An isoleucine on a β-strand marks this site on a DUF192 domain-containing protein from Haloferacales, offering a binder both a hydrophobic side chain and a backbone to hydrogen bond with. The starting design is a 65-residue minibinder. All structures and outcomes here are computational predictions, judged at the interface, and none is a measurement.

Target sequence: MRRRQLMATLACGLPVVLAGCQTDSSTDDDVANETNDSSEFAAAKQSTIEDLDPEWPTGPYASYETTPVVVRGDDGELRGAVLAAVADTGSKKRLGLSAAESMPADGGMLFPYDEVREHTYIMPNMSFGLDIIFADADGVITEIHNAPEPGPDESGANQQYTGRGQYVFEVNYKWTATNNVSVGDRLIFER

Starting binder: MPVIKILKDEDGRYYYEMDGELIELEEDEEKERFSGKDKNGKLVIEAERFSDNDDYAMVLPLDLQ

In silico complex, binder last:
Amino acid sequence: MRRRQLMATLACGLPVVLAGCQTDSSTDDDVANETNDSSEFAAAKQSTIEDLDPEWPTGPYASYETTPVVVRGDDGELRGAVLAAVADTGSKKRLGLSAAESMPADGGMLFPYDEVREHTYIMPNMSFGLDIIFADADGVITEIHNAPEPGPDESGANQQYTGRGQYVFEVNYKWTATNNVSVGDRLIFER
Amino acid sequence: MPVIKILKDEDGRYYYEMDGELIELEEDEEKERFSGKDKNGKLVIEAERFSDNDDYAMVLPLDLQ
């Protein structure tokens, strides 16, 4: 369906409609809204989402809400996607991923906040390494840290990672390098 | 795990910087906690010390009494 030429149909001109609807021309609104490119991207994103099938979240996280998170480069290229568990309360944020022994390659955790703020995150009791990503209100990545697994005699509490954002997003260690994700790329997910 | 950075001035007072403002922190040494109020007296932050770090404290959910 597309509708462009279909407009033809609509062409409907039929009259629709509306009014205004119609017709018009203006609709190419894709009007105005770069979201039509986003609609094609959303369709591709949706196909990518359907291919996400990690066994995640599990265990202590099994009741968390989830969202797919897609990363797009500032050049429009799709970089990668994960299924994120959503840590939307203070208690969930404190727990983080410390109760997991591992996370699938296409799993993650999203930490949403109500406003852009400076955040510092640490790695206590973590059993694996993470990339810790900070993103602003529009989902634009502002900071990426590669946080290795704490050593057997090390406190993860001494691994401090700071960034400014409205979202913190955690994925497996070096996922960003593997997928060529950089500061300036964008996280795409539904709220 | 989210934390806040604990700042200390030359007089030994503790602060937390929130959105460009310094919030003075009161320390409860027995509970190993800090608490900070805004200029209207509203509690805006509580954080708990953890043994491996003196410069940061773990953010706690704010207690409502």

That isoleucine is target Ile122. The binder's first strand lies alongside it, with binder Met1 and Val3 making backbone hydrogen bonds to target Ile122 and Thr120, respectively. Every substitution is in the binder, and each variant is compared with its parent, the best design up to that point.

## Val3Phe

Binder Val3 rests its side chain against target Thr120 and Ile122. The predicted effect of Val3Phe on binding is strongly unfavorable. No reliable pose emerges, so there are no new contacts to inspect, but the ring may be too bulky to let the strands pair.

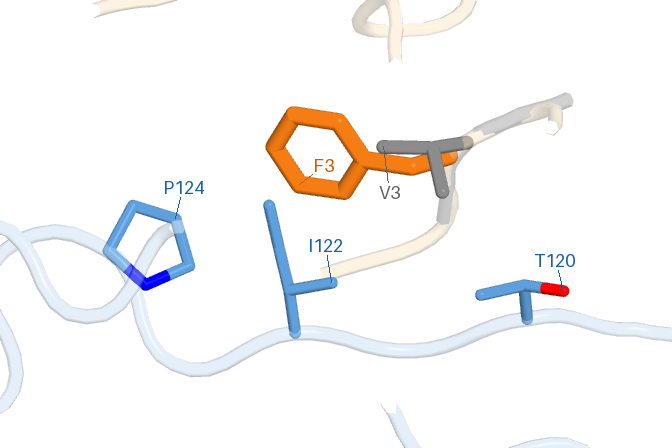
Val3Phe, with the old side chain in gray, the new one in orange, and target Thr120, Ile122 and Pro124 in blue. Here and below, any dashes link polar atoms that lie close in one sampled model; the discussion ignores those that don't recur across predictions.

## Val3Ile

Val3Ile adds just one carbon to the same valine, beside target Thr120 and Ile122. According to the prediction, this variant binds worse than the parent. Its placement is also uncertain. Isoleucine keeps the β-branching that suits a strand, so size is the likelier problem.

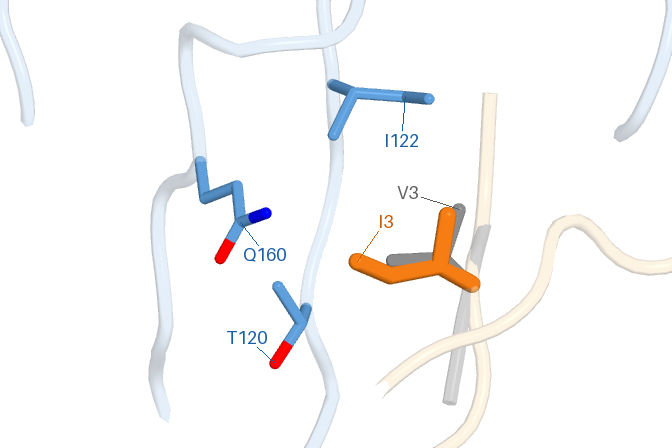
Val3Ile with target Thr120, Ile122 and Gln160.

## Pro2Ile

Binder Pro2, in the first strand, lies against target Lys93 and Tyr121. With Pro2Ile built in, the target is expected to find the binder a far looser partner. The complex cannot be modelled with confidence. Proline often packs well against aromatic rings and restricts the backbone, and either property could matter here.

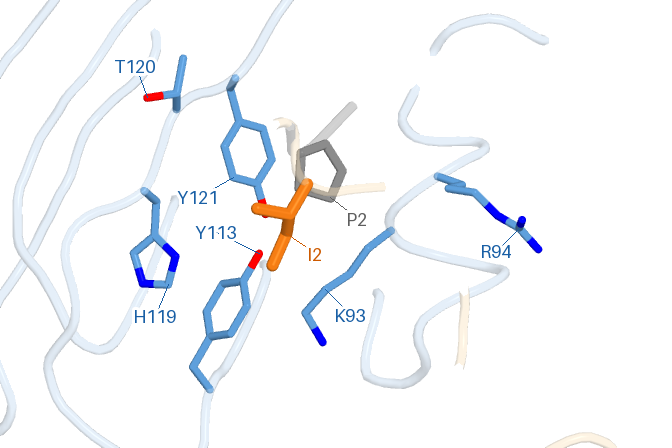
Pro2Ile laid onto the parent's pose, with target residues including Lys93 and Tyr121.

## Pro2Tyr and Val3Tyr

Pro2Tyr and Val3Tyr together replace the side chains touching target Lys93, Thr120, Tyr121 and Ile122. The computed effect on binding is very unfavorable, again with no dependable pose. The two cannot be separated, though crowding would fit the single substitutions at both positions.

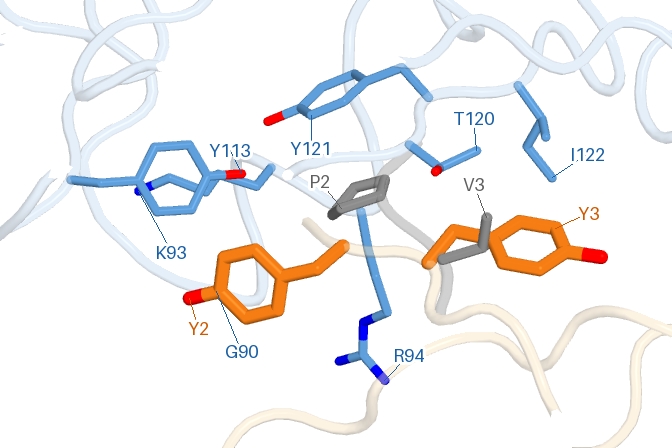
Pro2Tyr and Val3Tyr laid onto the parent's pose, near target Lys93, Thr120, Tyr121 and Ile122.

## Asp19Trp

Binder Asp19, in a loop, forms a salt bridge with target Arg117 while sitting near the like charge of target Glu115. The Asp19Trp variant is predicted to bind worse than the parent. It has no trustworthy pose, but losing the salt bridge plausibly costs more than relieving the repulsion gains. The starting design remains the parent.

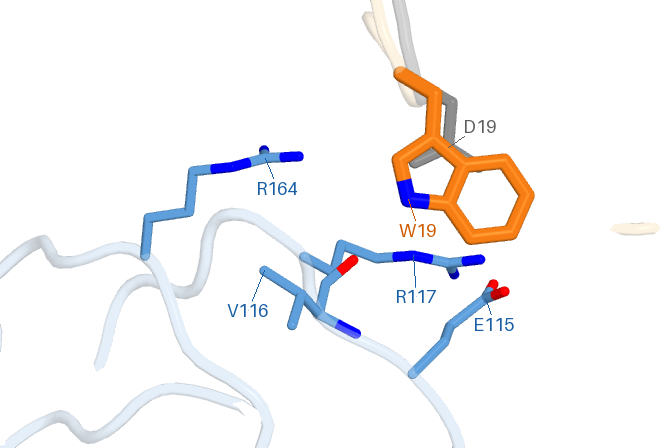
Asp19Trp laid onto the parent's pose, with target Glu115, Val116, Arg117 and Arg164.

## Met18Arg

Binder Met18, on the third strand, only grazes target Arg117. Put in Met18Arg, and the target gets a predicted tighter partner. Arg18 packs against Arg117 despite their shared positive charge. Arginines can stack their flat guanidinium groups, which may explain the gain, and neighbouring binder Asp19 could offset the repulsion. This variant becomes the parent.

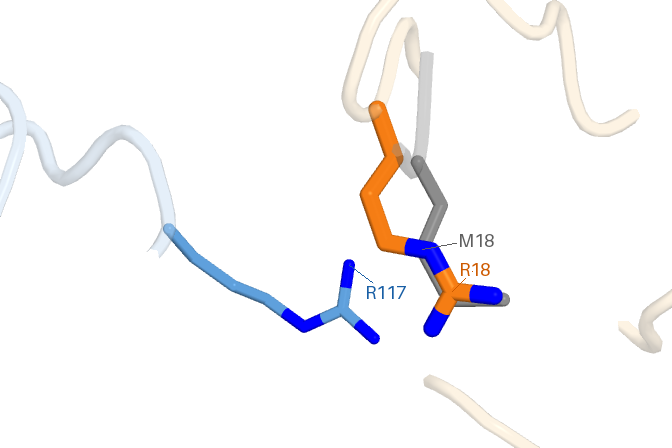
Met18Arg with target Arg117.

## Pro61Leu

Binder Pro61, in the C-terminal loop, sits against Gly90 and Ser91 of a target helix. Pro61Leu comes out as unfavorable for predicted binding. Leu61 makes a backbone hydrogen bond to target Arg94, but the binder shifts, separating its Arg18 from target Arg117 and its Asp19 from a salt bridge with target Arg164. Proline's rigidity probably helps hold the parent's arrangement.

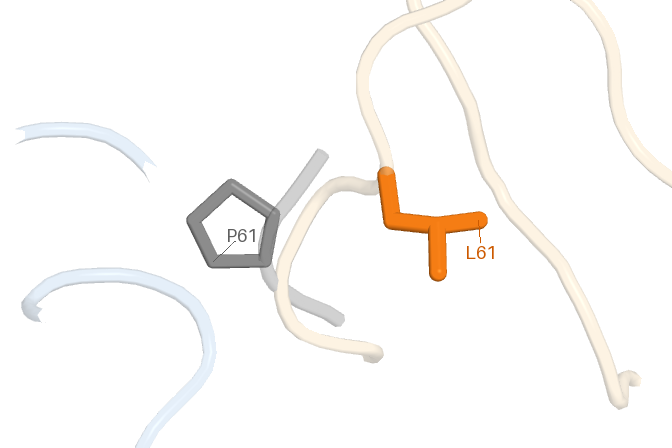
Pro61Leu, with the parent laid onto the new pose and no target residue near enough to draw.

## Met58Phe

Binder Met58, on the seventh strand, makes only slight contact with target Arg94. In the prediction, the Met58Phe variant binds less well than the parent. The ring does reach target Ile122, so an added hydrophobic contact is no guarantee of improvement. Its bulk may be awkward here, although the contacts alone do not explain the loss.

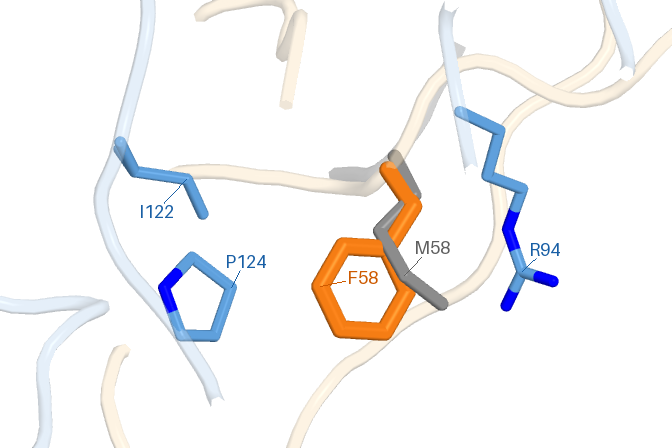
Met58Phe with target Arg94, Ile122 and Pro124.

## Phe50Leu

Binder Phe50, in a loop, touches target Ile122 and Ala157. If Phe50Leu is introduced, the binder is expected to be a tighter partner. Leu50 keeps the Ile122 contact, and binder Asn53 recovers a hydrogen bond to the Ala157 backbone that the starting design had. The smaller side chain may let this loop settle closer. Phe50Leu is carried forward with Met18Arg.

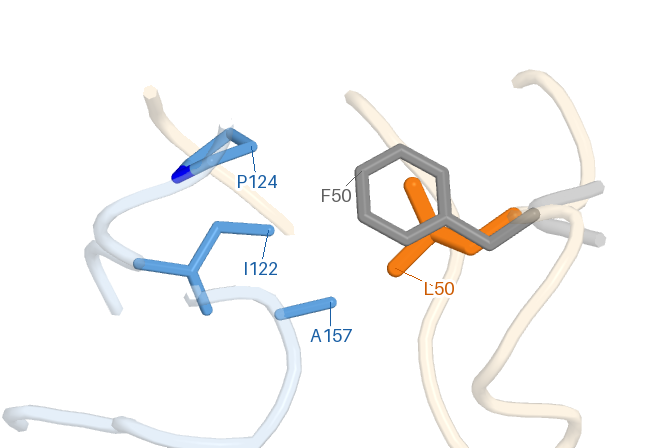
Phe50Leu with target Ile122, Pro124 and Ala157.

## Arg18Glu and Leu50Lys

Arg18Glu reverses the charge beside target Arg117, while Leu50Lys puts a charge where leucine meets target Ile122. Their joint effect on modelled binding is unfavorable.

The binder moves. Its Glu18 now contacts target Gly90 and Ser91 and pairs with target Arg94, and its Lys50 hydrogen bonds to target Gln160. Other contacts form too, but binder Asp19 loses its salt bridges to target Arg117 and Arg164, and binder Glu48 loses its own to Arg94. That looks like a poor trade, though neither substitution can be blamed alone.

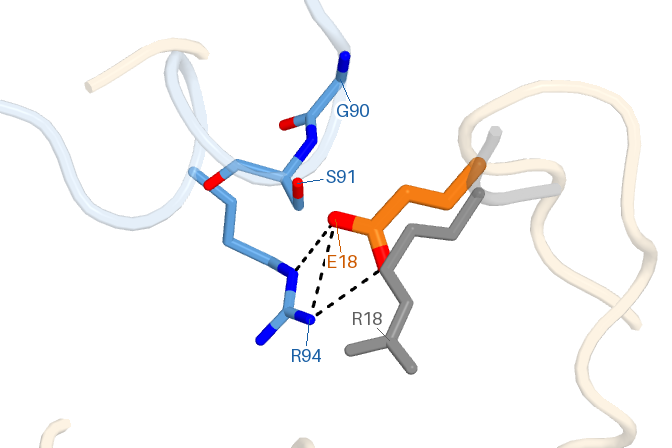
Arg18Glu, with the parent laid onto the new pose, beside target Gly90, Ser91 and Arg94.

## Met58Ala

In the current parent, binder Met58 leans on target Arg94. The prediction has the Met58Ala variant binding better than the parent. Alanine hardly reaches Arg94, so no new contact accounts for this. Taken with Met58Phe, it suggests that less bulk suits this spot, perhaps by leaving the arginine room. Met58Ala is kept.

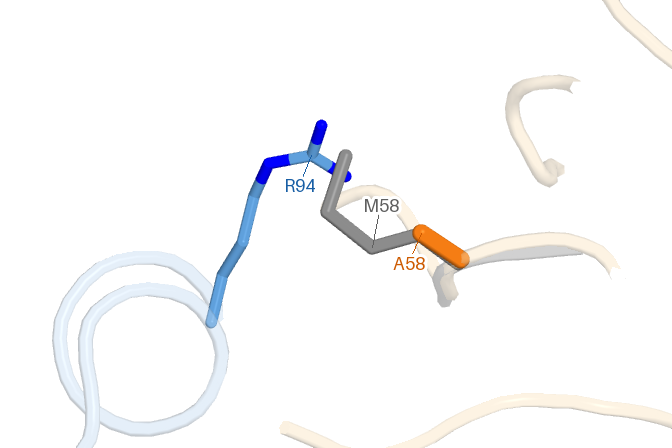
Met58Ala with target Arg94.

## Arg18Trp

Binder Arg18 lies against target Arg117, charge beside like charge. With Arg18Trp, the target is predicted to find a much looser partner. Tryptophan still contacts Arg117, but the salt bridge from binder Asp19 to that residue disappears. The large ring may disturb the geometry this pair needs.

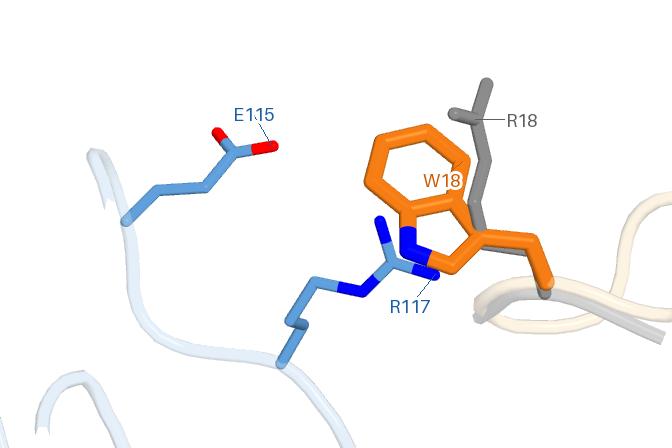
Arg18Trp with target Glu115 and Arg117.

## Leu60Ser and Asp63Tyr

Leu60Ser and Asp63Tyr both fall in the binder's C-terminal loop, where Leu60 brushes target Arg94 and Asp63 has no consistent target contact. The computed effect on binding is favorable.

Neither new side chain adds a contact. Instead, binder Pro61 gains packing against Arg94, and binder Leu64 gains packing and a backbone hydrogen bond with target Lys93. The pair probably changes how the loop lies, and the credit cannot be divided. Both pass into the parent.

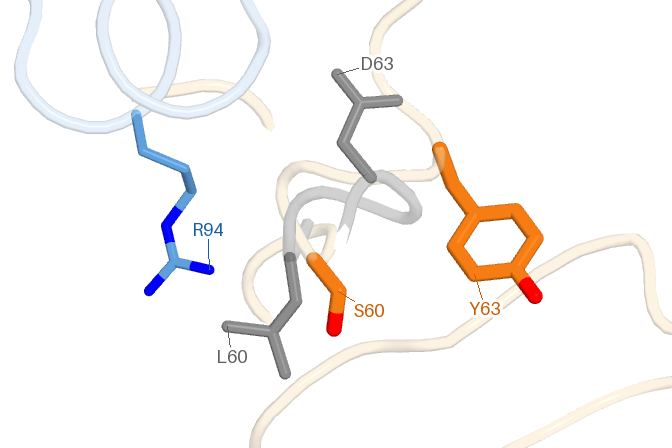
Leu60Ser and Asp63Tyr with target Arg94.

## Leu64Tyr

Binder Leu64 now nestles against target Gly90, Lys93 and Arg94. According to the prediction, the Leu64Tyr variant binds more weakly than the parent. Tyrosine contacts target Tyr113 instead. Binder Ala58 gains contact with Arg94, but binder Pro61 leaves Gly90 and binder Gln65 loses its backbone hydrogen bond to target Asp114. The ring seems to fit the helix less well, displacing the tail.

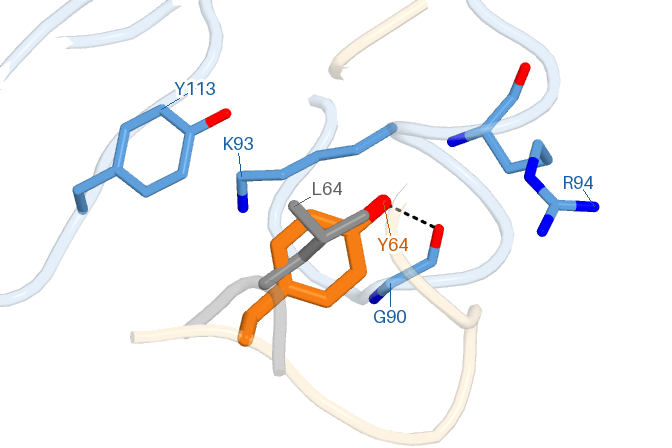
Leu64Tyr with target Gly90, Lys93, Arg94 and Tyr113.

## Leu50Arg and Tyr56Gln

Binder Leu50 covers target Ile122, and binder Tyr56, on the seventh strand, rests on target Thr120 and Gln160. Introduce Leu50Arg and Tyr56Gln together, and the expected result is a far looser partner.

Arg50 only skims target Ile122, Pro124 and Ala157, while Gln56 hydrogen bonds to the Ala157 backbone. Binder Asp52, Asn53 and Gln65 lose hydrogen bonds to target Ser155, Ala157 and Asp114, respectively. Giving up two packing side chains likely unsettles the wider interface, though their separate shares are unknown.

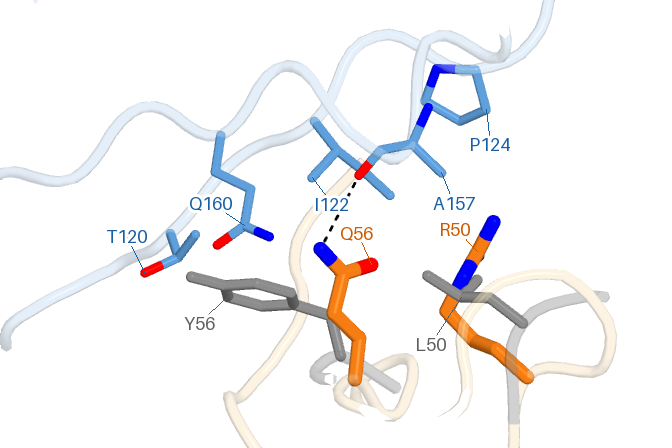
Leu50Arg and Tyr56Gln with target Thr120, Ile122, Pro124, Ala157 and Gln160.

## What the predictions favor

The best design carries Met18Arg, Phe50Leu, Met58Ala, Leu60Ser and Asp63Tyr. Its predicted binding is far better than the starting design's, and its interface is modelled with confidence.

Final binder: MPVIKILKDEDGRYYYERDGELIELEEDEEKERFSGKDKNGKLVIEAERLSDNDDYAAVSPLYLQ

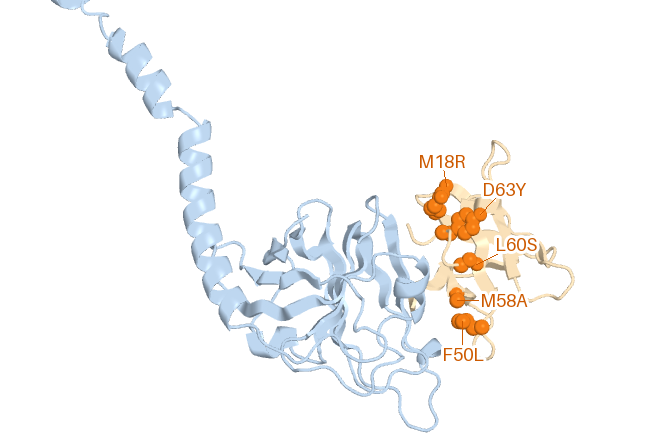
The final complex, with the target in pale blue, the binder in pale orange and the side chains that differ from the start as orange spheres.

The predictions favor a first strand that pairs with target Thr120 and Ile122, using binder Met1 followed by compact Pro2 and Val3. Beside it, they favor leucine at binder position 50 against Ile122, with Tyr56 retained for packing and polar Asp52 and Asn53 bonding to target Ser155, Ala157 and Asn158.

The target's arginines take acidic partners: binder Asp19 for Arg117 and Arg164, and binder Glu48 for Arg94. Yet at binder position 18, arginine fares best of the residues tried. Along the target helix from Gly90 to Arg94, the preferred binder has a small Ala58, a rigid Pro61 and an aliphatic Leu64, with Ser60 and Tyr63 taken as a pair.

The main thing to avoid is extra bulk at the interface: larger residues at binder positions 2 and 3, and aromatic rings at 18, 19, 58 and 64. A positive charge at position 50 is also suspect, though it appears only alongside other substitutions.